# A minibinder for 6-carboxy-5,6,7,8-tetrahydropterin synthase

The target is 6-carboxy-5,6,7,8-tetrahydropterin synthase from Novosphingobium.

Target sequence: MTKALTGASAILQVAHTGPDGRLHGHTYEVTGWWEGEPCAVEMQARLQSWLEKFDHQSLPPRMSRAEDIGRQCMMALGCTAVDVNRPLERLYARIEP

Starting binder: GVEIDIDARRIRDPNGRVGYMAVAKVRIGGRVRPYVRVRRARHPDDPDDDAREARELMRALLREILRDLRR

Predicted starting complex, target first:
Amino acid sequence: MTKALTGASAILQVAHTGPDGRLHGHTYEVTGWWEGEPCAVEMQARLQSWLEKFDHQSLPPRMSRAEDIGRQCMMALGCTAVDVNRPLERLYARIEP
Amino acid sequence: GVEIDIDARRIRDPNGRVGYMAVAKVRIGGRVRPYVRVRRARHPDDPDDDAREARELMRALLREILRDLRR
């Protein structure tokens, strides 16, 4: 039997304070992947709703790295995998169990 | 056509320090290109400065967008 993963993506725009005290802005493309063939549009809406809690803000320390964002997303939404990417900088992070 | 949604807001980092964040989404034929700029507040206790700094940051972001849209 084939295994299907349903994917949905949304944009997260945030700031974080670097070690030099300066603010840095980042745009992440966050993609969740789910087993069980849920409705992709519904999963995208859930992803967008969760990301809105952090969007347009300075990130808390526990979410300062792309990998941390991915772990929080996976825990909150039950993803099988999460990609947290900065494609314009060609930087990619993937979180799997 | 080209649609531009732009916004700016005051933000506070985990240490309580104030900054400004301007964001935009540029839609071209169904594709969205996001933009962001941030800056520390120069006078964080002056509310008149908030409006000026937000406008300056949005203008900087718009100039970047318009530059990208030209050849």
């Amino acid at each position: 039997m084939t295994k299907a993963l349903t994917g949905a993506s949304a944009i997260l725009q945030v700031a974080h304070t670097g070690p030099d005290g300066r603010l840095h802005g980042h745009t992440y493309e966050v993609t969740g992947w789910w087993e069980g063939e849920p409705c992709a549009v519904e999963m995208q809406a859930r992803l967008q709703s969760w990301l809105e809690k952090f969007d347009h803000q300075s990130l808390p320390p526990r979410m300062s790295r792309a990998e941390d964002i991915g772990r929080q997303c996976m825990m909150a939404l039950g993803c099988t995998a999460v990609d947290v990417n900065r494609p314009l900088e060609r930087l990619y992070a993937r979180i799997e169990p | 056509g080209v649609e531009i949604d732009i916004d700016a807001r005051r933000i506070r980092d985990p240490n309580g320090r104030v900054g400004y964040m301007a964001v935009a989404k540029v839609r071209i034929g169904g594709r969205v290109r996001p933009y962001v700029r941030v800056r520390r507040a120069r006078h964080p206790d002056d509310p008149d400065d908030d409006a000026r700094e937000a406008r300056e940051l949005m203008r900087a972001l718009l100039r970047e967008i318009l530059r990208d849209l030209r050849r």

All structures and effects on binding described here are computed estimates, not measurements.

## The strands facing target G25 and H56

The first design changes binder V to K at position 36 and V to M at position 38, where the valines together cover target L23 through H26. It is predicted to bind more loosely, and the starting binder remains the reference, the best design so far and the basis for the next. No reliable pose emerges; longer side chains may fit poorly over target G25.

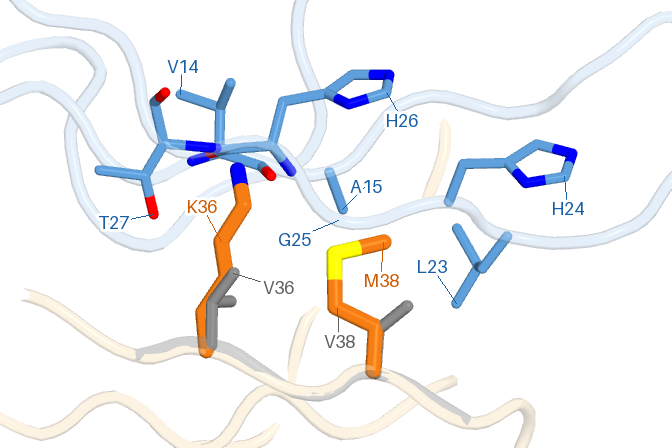
V to K at 36 and V to M at 38, overlaid on the earlier pose, with old side chains gray, new ones orange and target residues, including L23 through H26, blue. In every panel, a dashed line is a polar contact in that particular model; the description keeps to bonds found in a majority of the models.

Next come I to L at position 11, which grazes target A15, L23, H56 and S58, and V to I at position 18, which has no steady contact. Adding both should leave predicted binding about the same, so neither is kept. Binder L11 rests against target Q57, apparently to little effect.

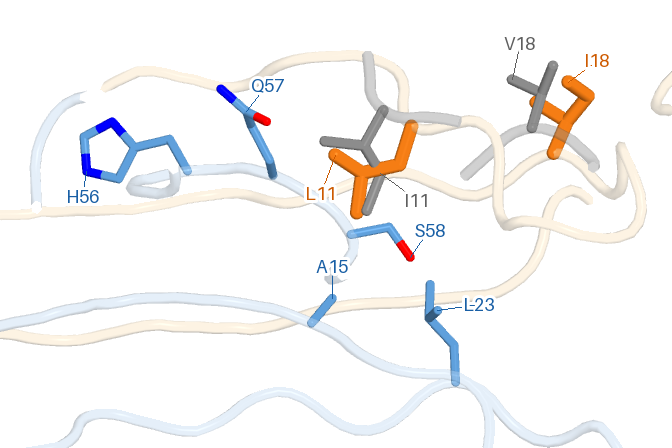
I to L at 11 and V to I at 18, with target A15, L23 and Q57.

Binder V23 lies against target Q13 and H56. Assuming V to T at position 23, the modelled complex is more stable, and this becomes the reference. T23 keeps both contacts and hydrogen-bonds to H56, while binder P14 gains target P60. Threonine probably suits these polar neighbours because it adds a hydroxyl within a valine-like shape.

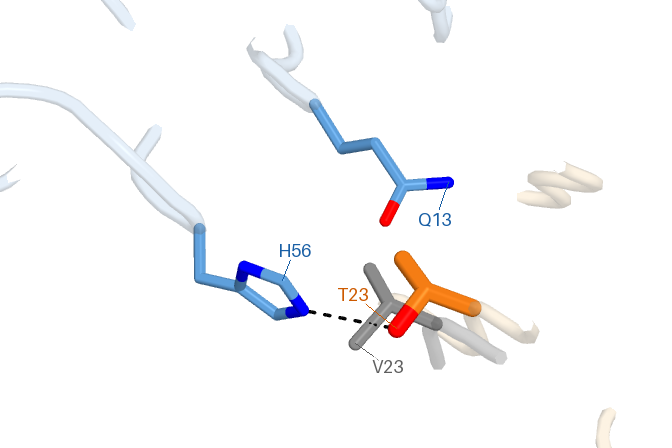
V to T at 23, with target Q13 and H56.

## The binder's loop and neighbouring strands

Loop residue P14 touches target P60 and P61. Under P to V at position 14, predicted binding is essentially preserved, and the reference keeps proline. Valine touches the same pair, suggesting that either compact nonpolar residue can serve.

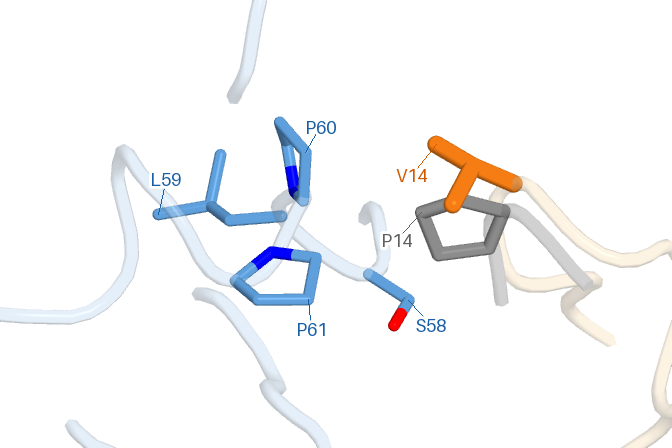
P to V at 14, with target P60 and P61.

On the binder's first strand, R12 brushes target S58 and D13 hydrogen-bonds to target T17. Calculations indicate that R to K at position 12 with D to N at position 13 strongly disfavors complex formation. The pair is dropped. Losing aspartate's charge may matter, but there is no dependable pose to check.

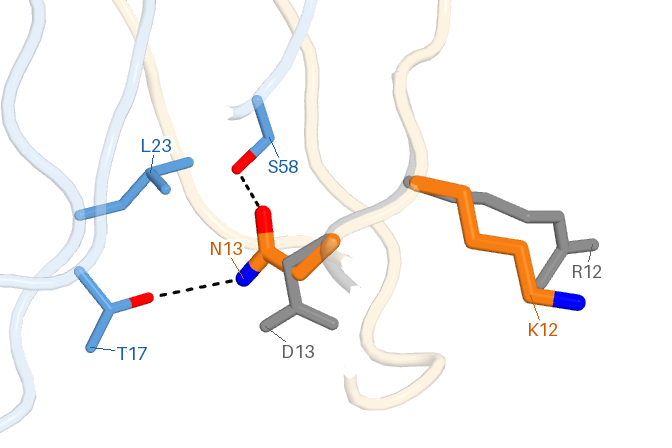
R to K at 12 and D to N at 13, with target T17 and S58.

Another design combines I to S at position 11, only lightly in contact, with V to Y at position 36, over target G25 and H26. The binder is expected to bind far less tightly, so the reference stands. Its placement is uncertain. Tyrosine could crowd the target strand, or serine could remove nonpolar support from the binder's sheet.

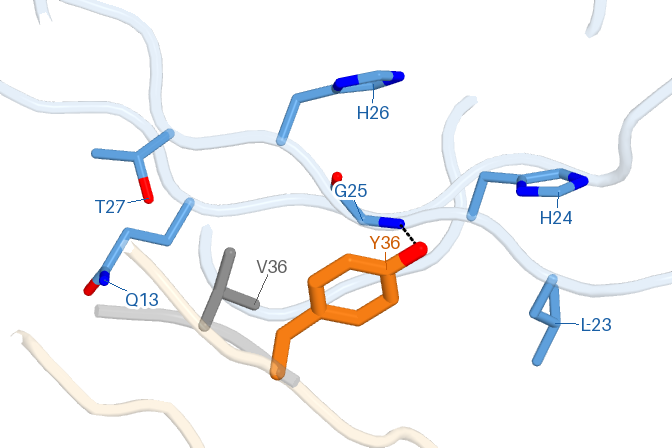
V to Y at 36, with target G25 and H26.

Binder M21 lies across target Q13, V14 and H56, while V32 skims target I11. Given M to V at position 21 and V to H at position 32, the binder is predicted to hold much more loosely, and both are discarded. No convincing complex results. Valine may be too small here, though the histidine could also be responsible.

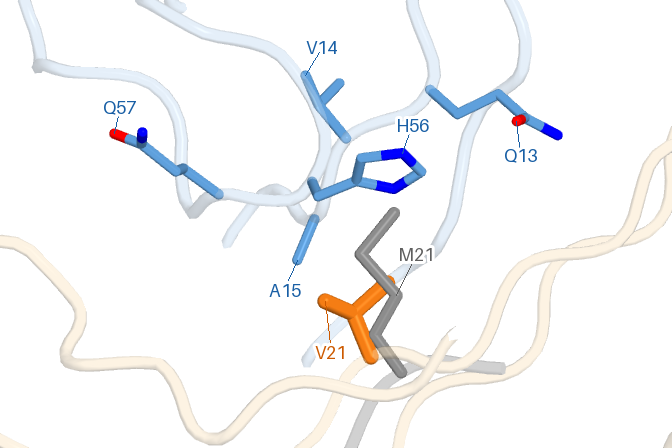
M to V at 21, with target Q13, V14 and H56.

## Around target Q13 and H56

Binder R9 leans on target H56, and R12 just reaches target S58. Adding R to E at position 9 and R to D at position 12 should weaken binding in the model, so both arginines stay. These contacts persist and binder P14 gains S58, so the cost may come from reversing two charges.

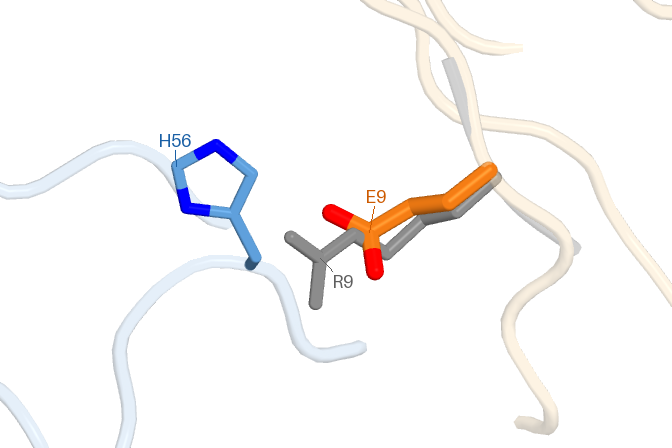
R to E at 9, with target H56.

M to N at position 21 alters only the residue covering target Q13, V14 and H56. With this replacement the computed complex is far less stable, and methionine is retained. No trustworthy pose is found. A short polar amide is probably a poor partner for nonpolar V14.

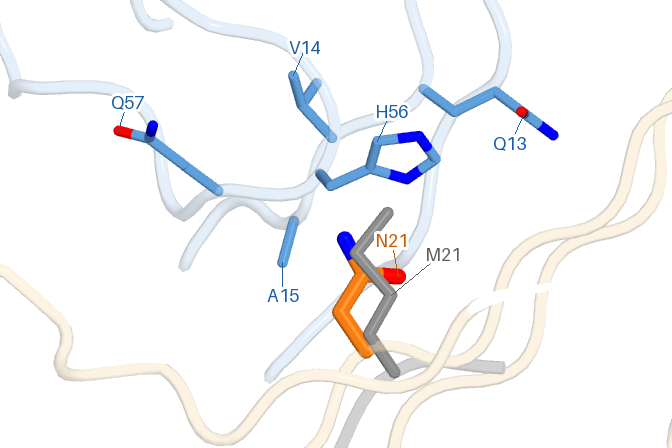
M to N at 21, with target Q13, V14 and H56.

Binder I11 lightly touches target A15 and L23, among others, as R17 does target T17 and G21. Under I to M at position 11 and R to S at position 17, predicted binding is impaired, and the pair is rejected. M11 settles against target A15, L23 and Q57, binder P14 and M21 gain contacts, and S17 has no steady partner. The added packing does not explain the decline.

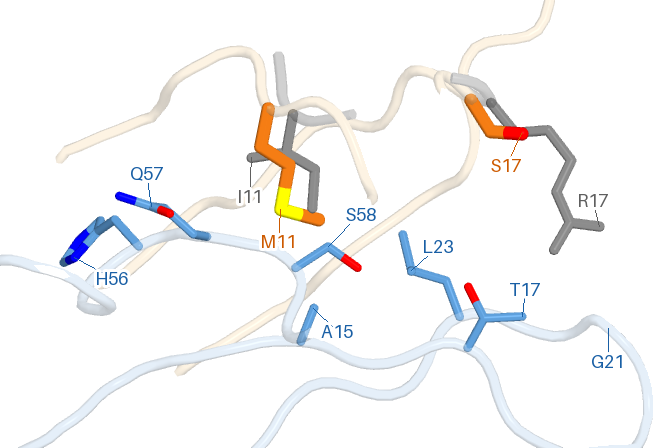
I to M at 11 and R to S at 17, with target A15, T17, L23 and Q57.

Binder P14 meets target P60 and P61, and T23 hydrogen-bonds to target H56. By calculation, P to A at position 14 with T to N at position 23 disfavors the complex, leaving the reference unchanged. A14 keeps only P61, N23 still packs but loses the hydrogen bond, and binder M21 trades target Q13 for A15. Threonine's geometry may matter as well as its polarity, though the loop change clouds this.

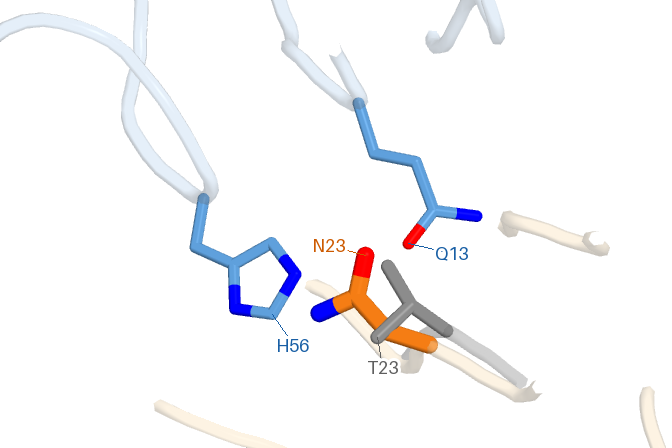
T to N at 23, with target Q13 and H56.

The next design makes R to T at position 9, beside target H56. It is expected to bind less tightly and is set aside. T9 still touches H56 and binder M21 gains target A15, so contacts offer little explanation; arginine's length or charge may contribute.

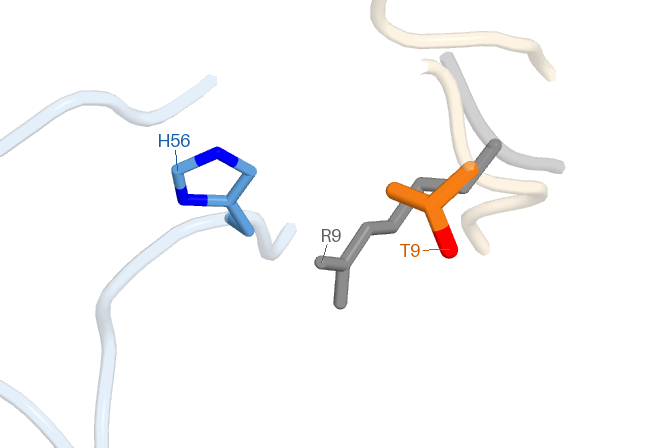
R to T at 9, with target H56.

Binder K25, on the second strand, rests on target I11. As for K to T at position 25, the prediction is looser binding, so lysine stays. T25 makes no steady contact, and binder M21 shifts from target Q13 to A15. Threonine likely lacks the reach of lysine's hydrocarbon stem.

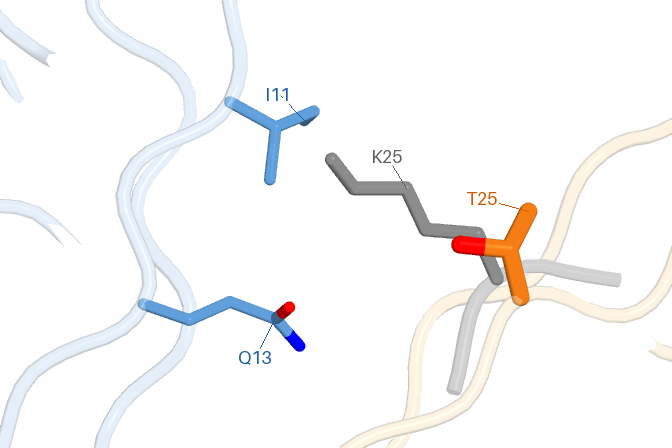
K to T at 25, with target I11 and Q13.

M to I at position 21, facing target Q13, V14 and H56, comes with A to K at position 54, a helix site without steady target contact. Adding them should tighten predicted binding, and both enter the reference. I21 keeps V14 and H56, binder K25 hydrogen-bonds to Q13, binder I11 gains target Q57, and P14 loses target P60. Isoleucine may brace the strand while preserving nonpolar packing, but its effect cannot be separated from that of K54.

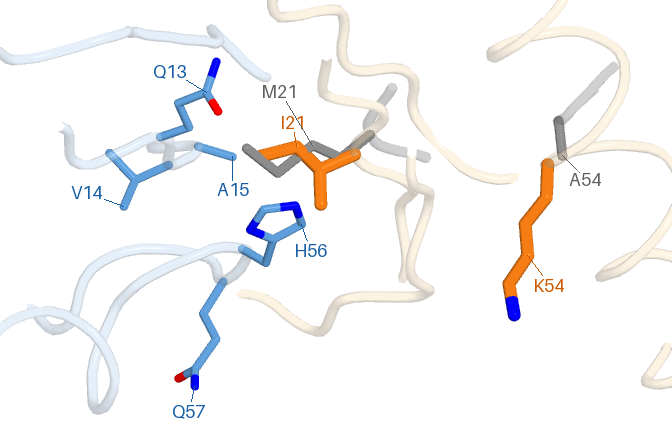
M to I at 21 and A to K at 54, with target Q13, V14 and H56.

Binder I21 now sits on target V14 and H56. Assuming I to K at position 21, the modelled complex is much less stable, so isoleucine remains. The binder cannot be placed reliably. As with asparagine, the likely cost is putting a polar group, this time charged, into a site suited to nonpolar packing.

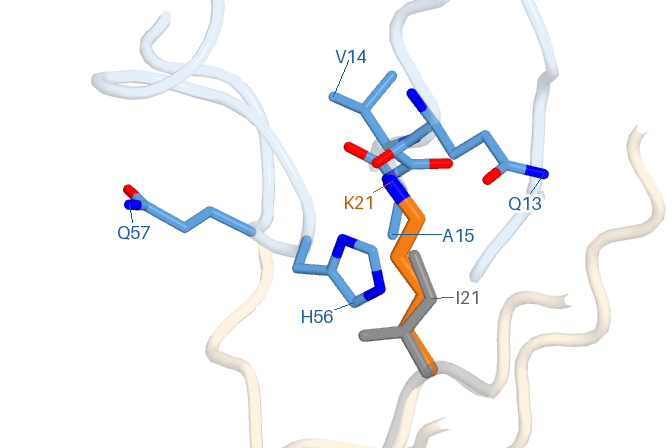
I to K at 21, overlaid on the earlier pose, with target V14 and H56.

## The patches at target T17 and T27

Binder R40 hydrogen-bonds to target T17 and the G21 backbone and lies against L23, while P14 touches target P61. Under P to V at position 14 and R to H at position 40, predicted binding is roughly preserved, and neither is adopted. H40 contacts target R22 and L23, binder V14 meets T17, and V38 gains target A15. This packing may offset the hydrogen bonds lost from binder R40, D13 and K25.

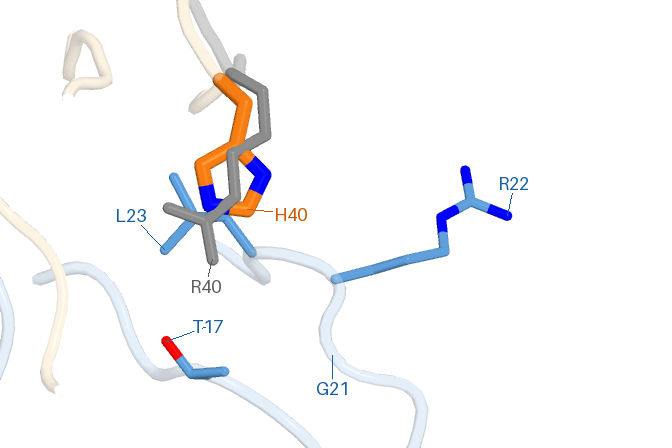
R to H at 40, with target T17, G21, R22 and L23.

In the reference, R12 grazes target S58 and P34 contacts target T27. Calculations indicate that R to E at position 12 with P to Y at position 34 favors complex formation, making this the new reference. E12 stays marginal, while Y34 spans target I11, Q13 and T27, and binder K25 loses its bond to Q13. The ring's broader coverage is a plausible cause, although neither replacement is tested alone.

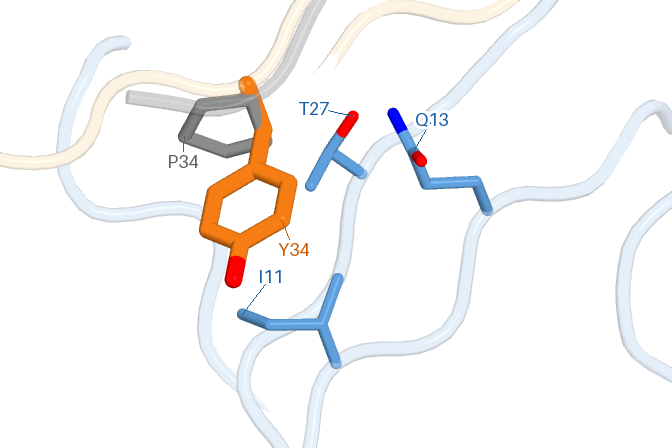
P to Y at 34, with target I11, Q13 and T27.

Binder D13 hydrogen-bonds to target T17. With D to N at position 13 alone, the binder is expected to bind less tightly, so aspartate stays. N13 bonds to target S58 instead, and binder R40 also loses T17. The carboxylate may help organize this polar cluster.

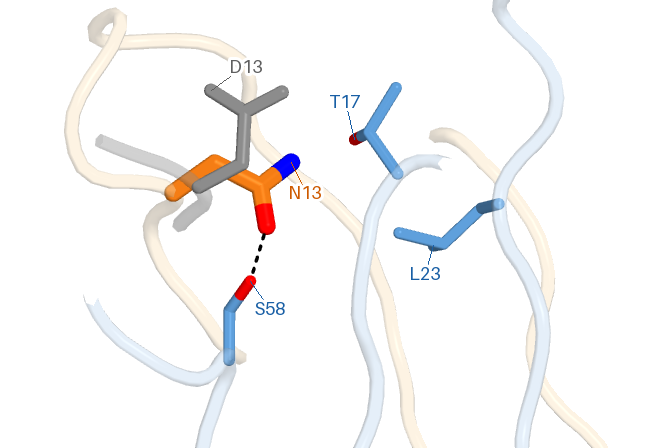
D to N at 13, with target T17 and S58.

Binder R9 contacts target H56, and Y34 covers target I11, Q13 and T27. For R to K at position 9 with Y to M at position 34, the prediction is looser binding, and neither is kept. K9 only brushes target H56 and Q57, and M34 retains just T27. These losses seem to outweigh a new bond from binder D13 to target S58 and packing of V38 against target A15.

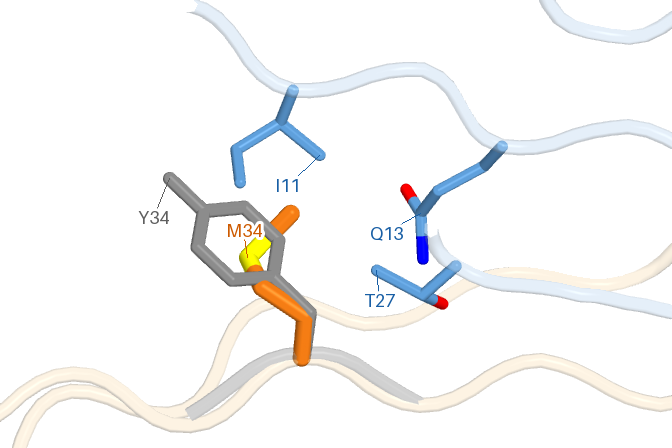
Y to M at 34, with target I11, Q13 and T27.

## The whole interface

The best design carries R to E at position 12, M to I at 21, V to T at 23, P to Y at 34 and A to K at 54. It is predicted to bind far better than the start, with a confidently modelled interface.

Final binder: GVEIDIDARRIEDPNGRVGYIATAKVRIGGRVRYYVRVRRARHPDDPDDDAREKRELMRALLREILRDLRR

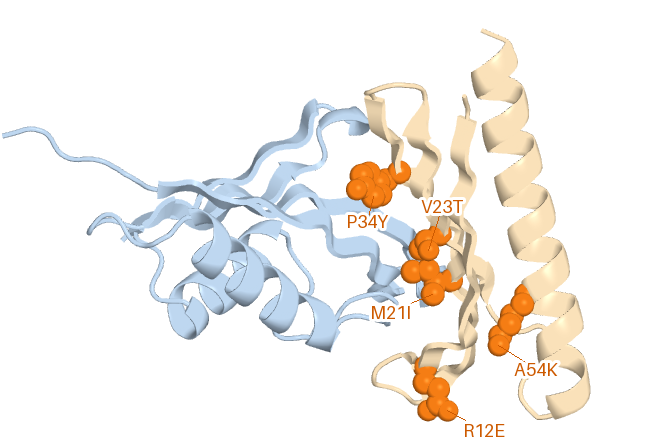
The final complex, with the target pale blue, the binder pale orange and side chains that differ from the start as orange spheres.

The predictions favor a binder whose third strand lies along the target's strands, with a backbone hydrogen bond from Y35 to target Q13. Compact valines at 36 and 38 cover the area around target G25, and a broad tyrosine at 34 reaches target I11, Q13 and T27. Around target H56, they favor a sizeable nonpolar residue at 21, a hydrogen-bonding threonine at 23 and arginine at 9. Lysine is preferred to threonine at 25, and aspartate to asparagine at 13, opposite target T17. Binder positions 14 and 40 tolerate some variation.

The predictions argue most clearly against polar or charged residues at 21. They also disfavor shortening 9 or 25 and neutralizing 13. Enlarging 36 or 38 looks risky too, though that evidence comes only from paired replacements.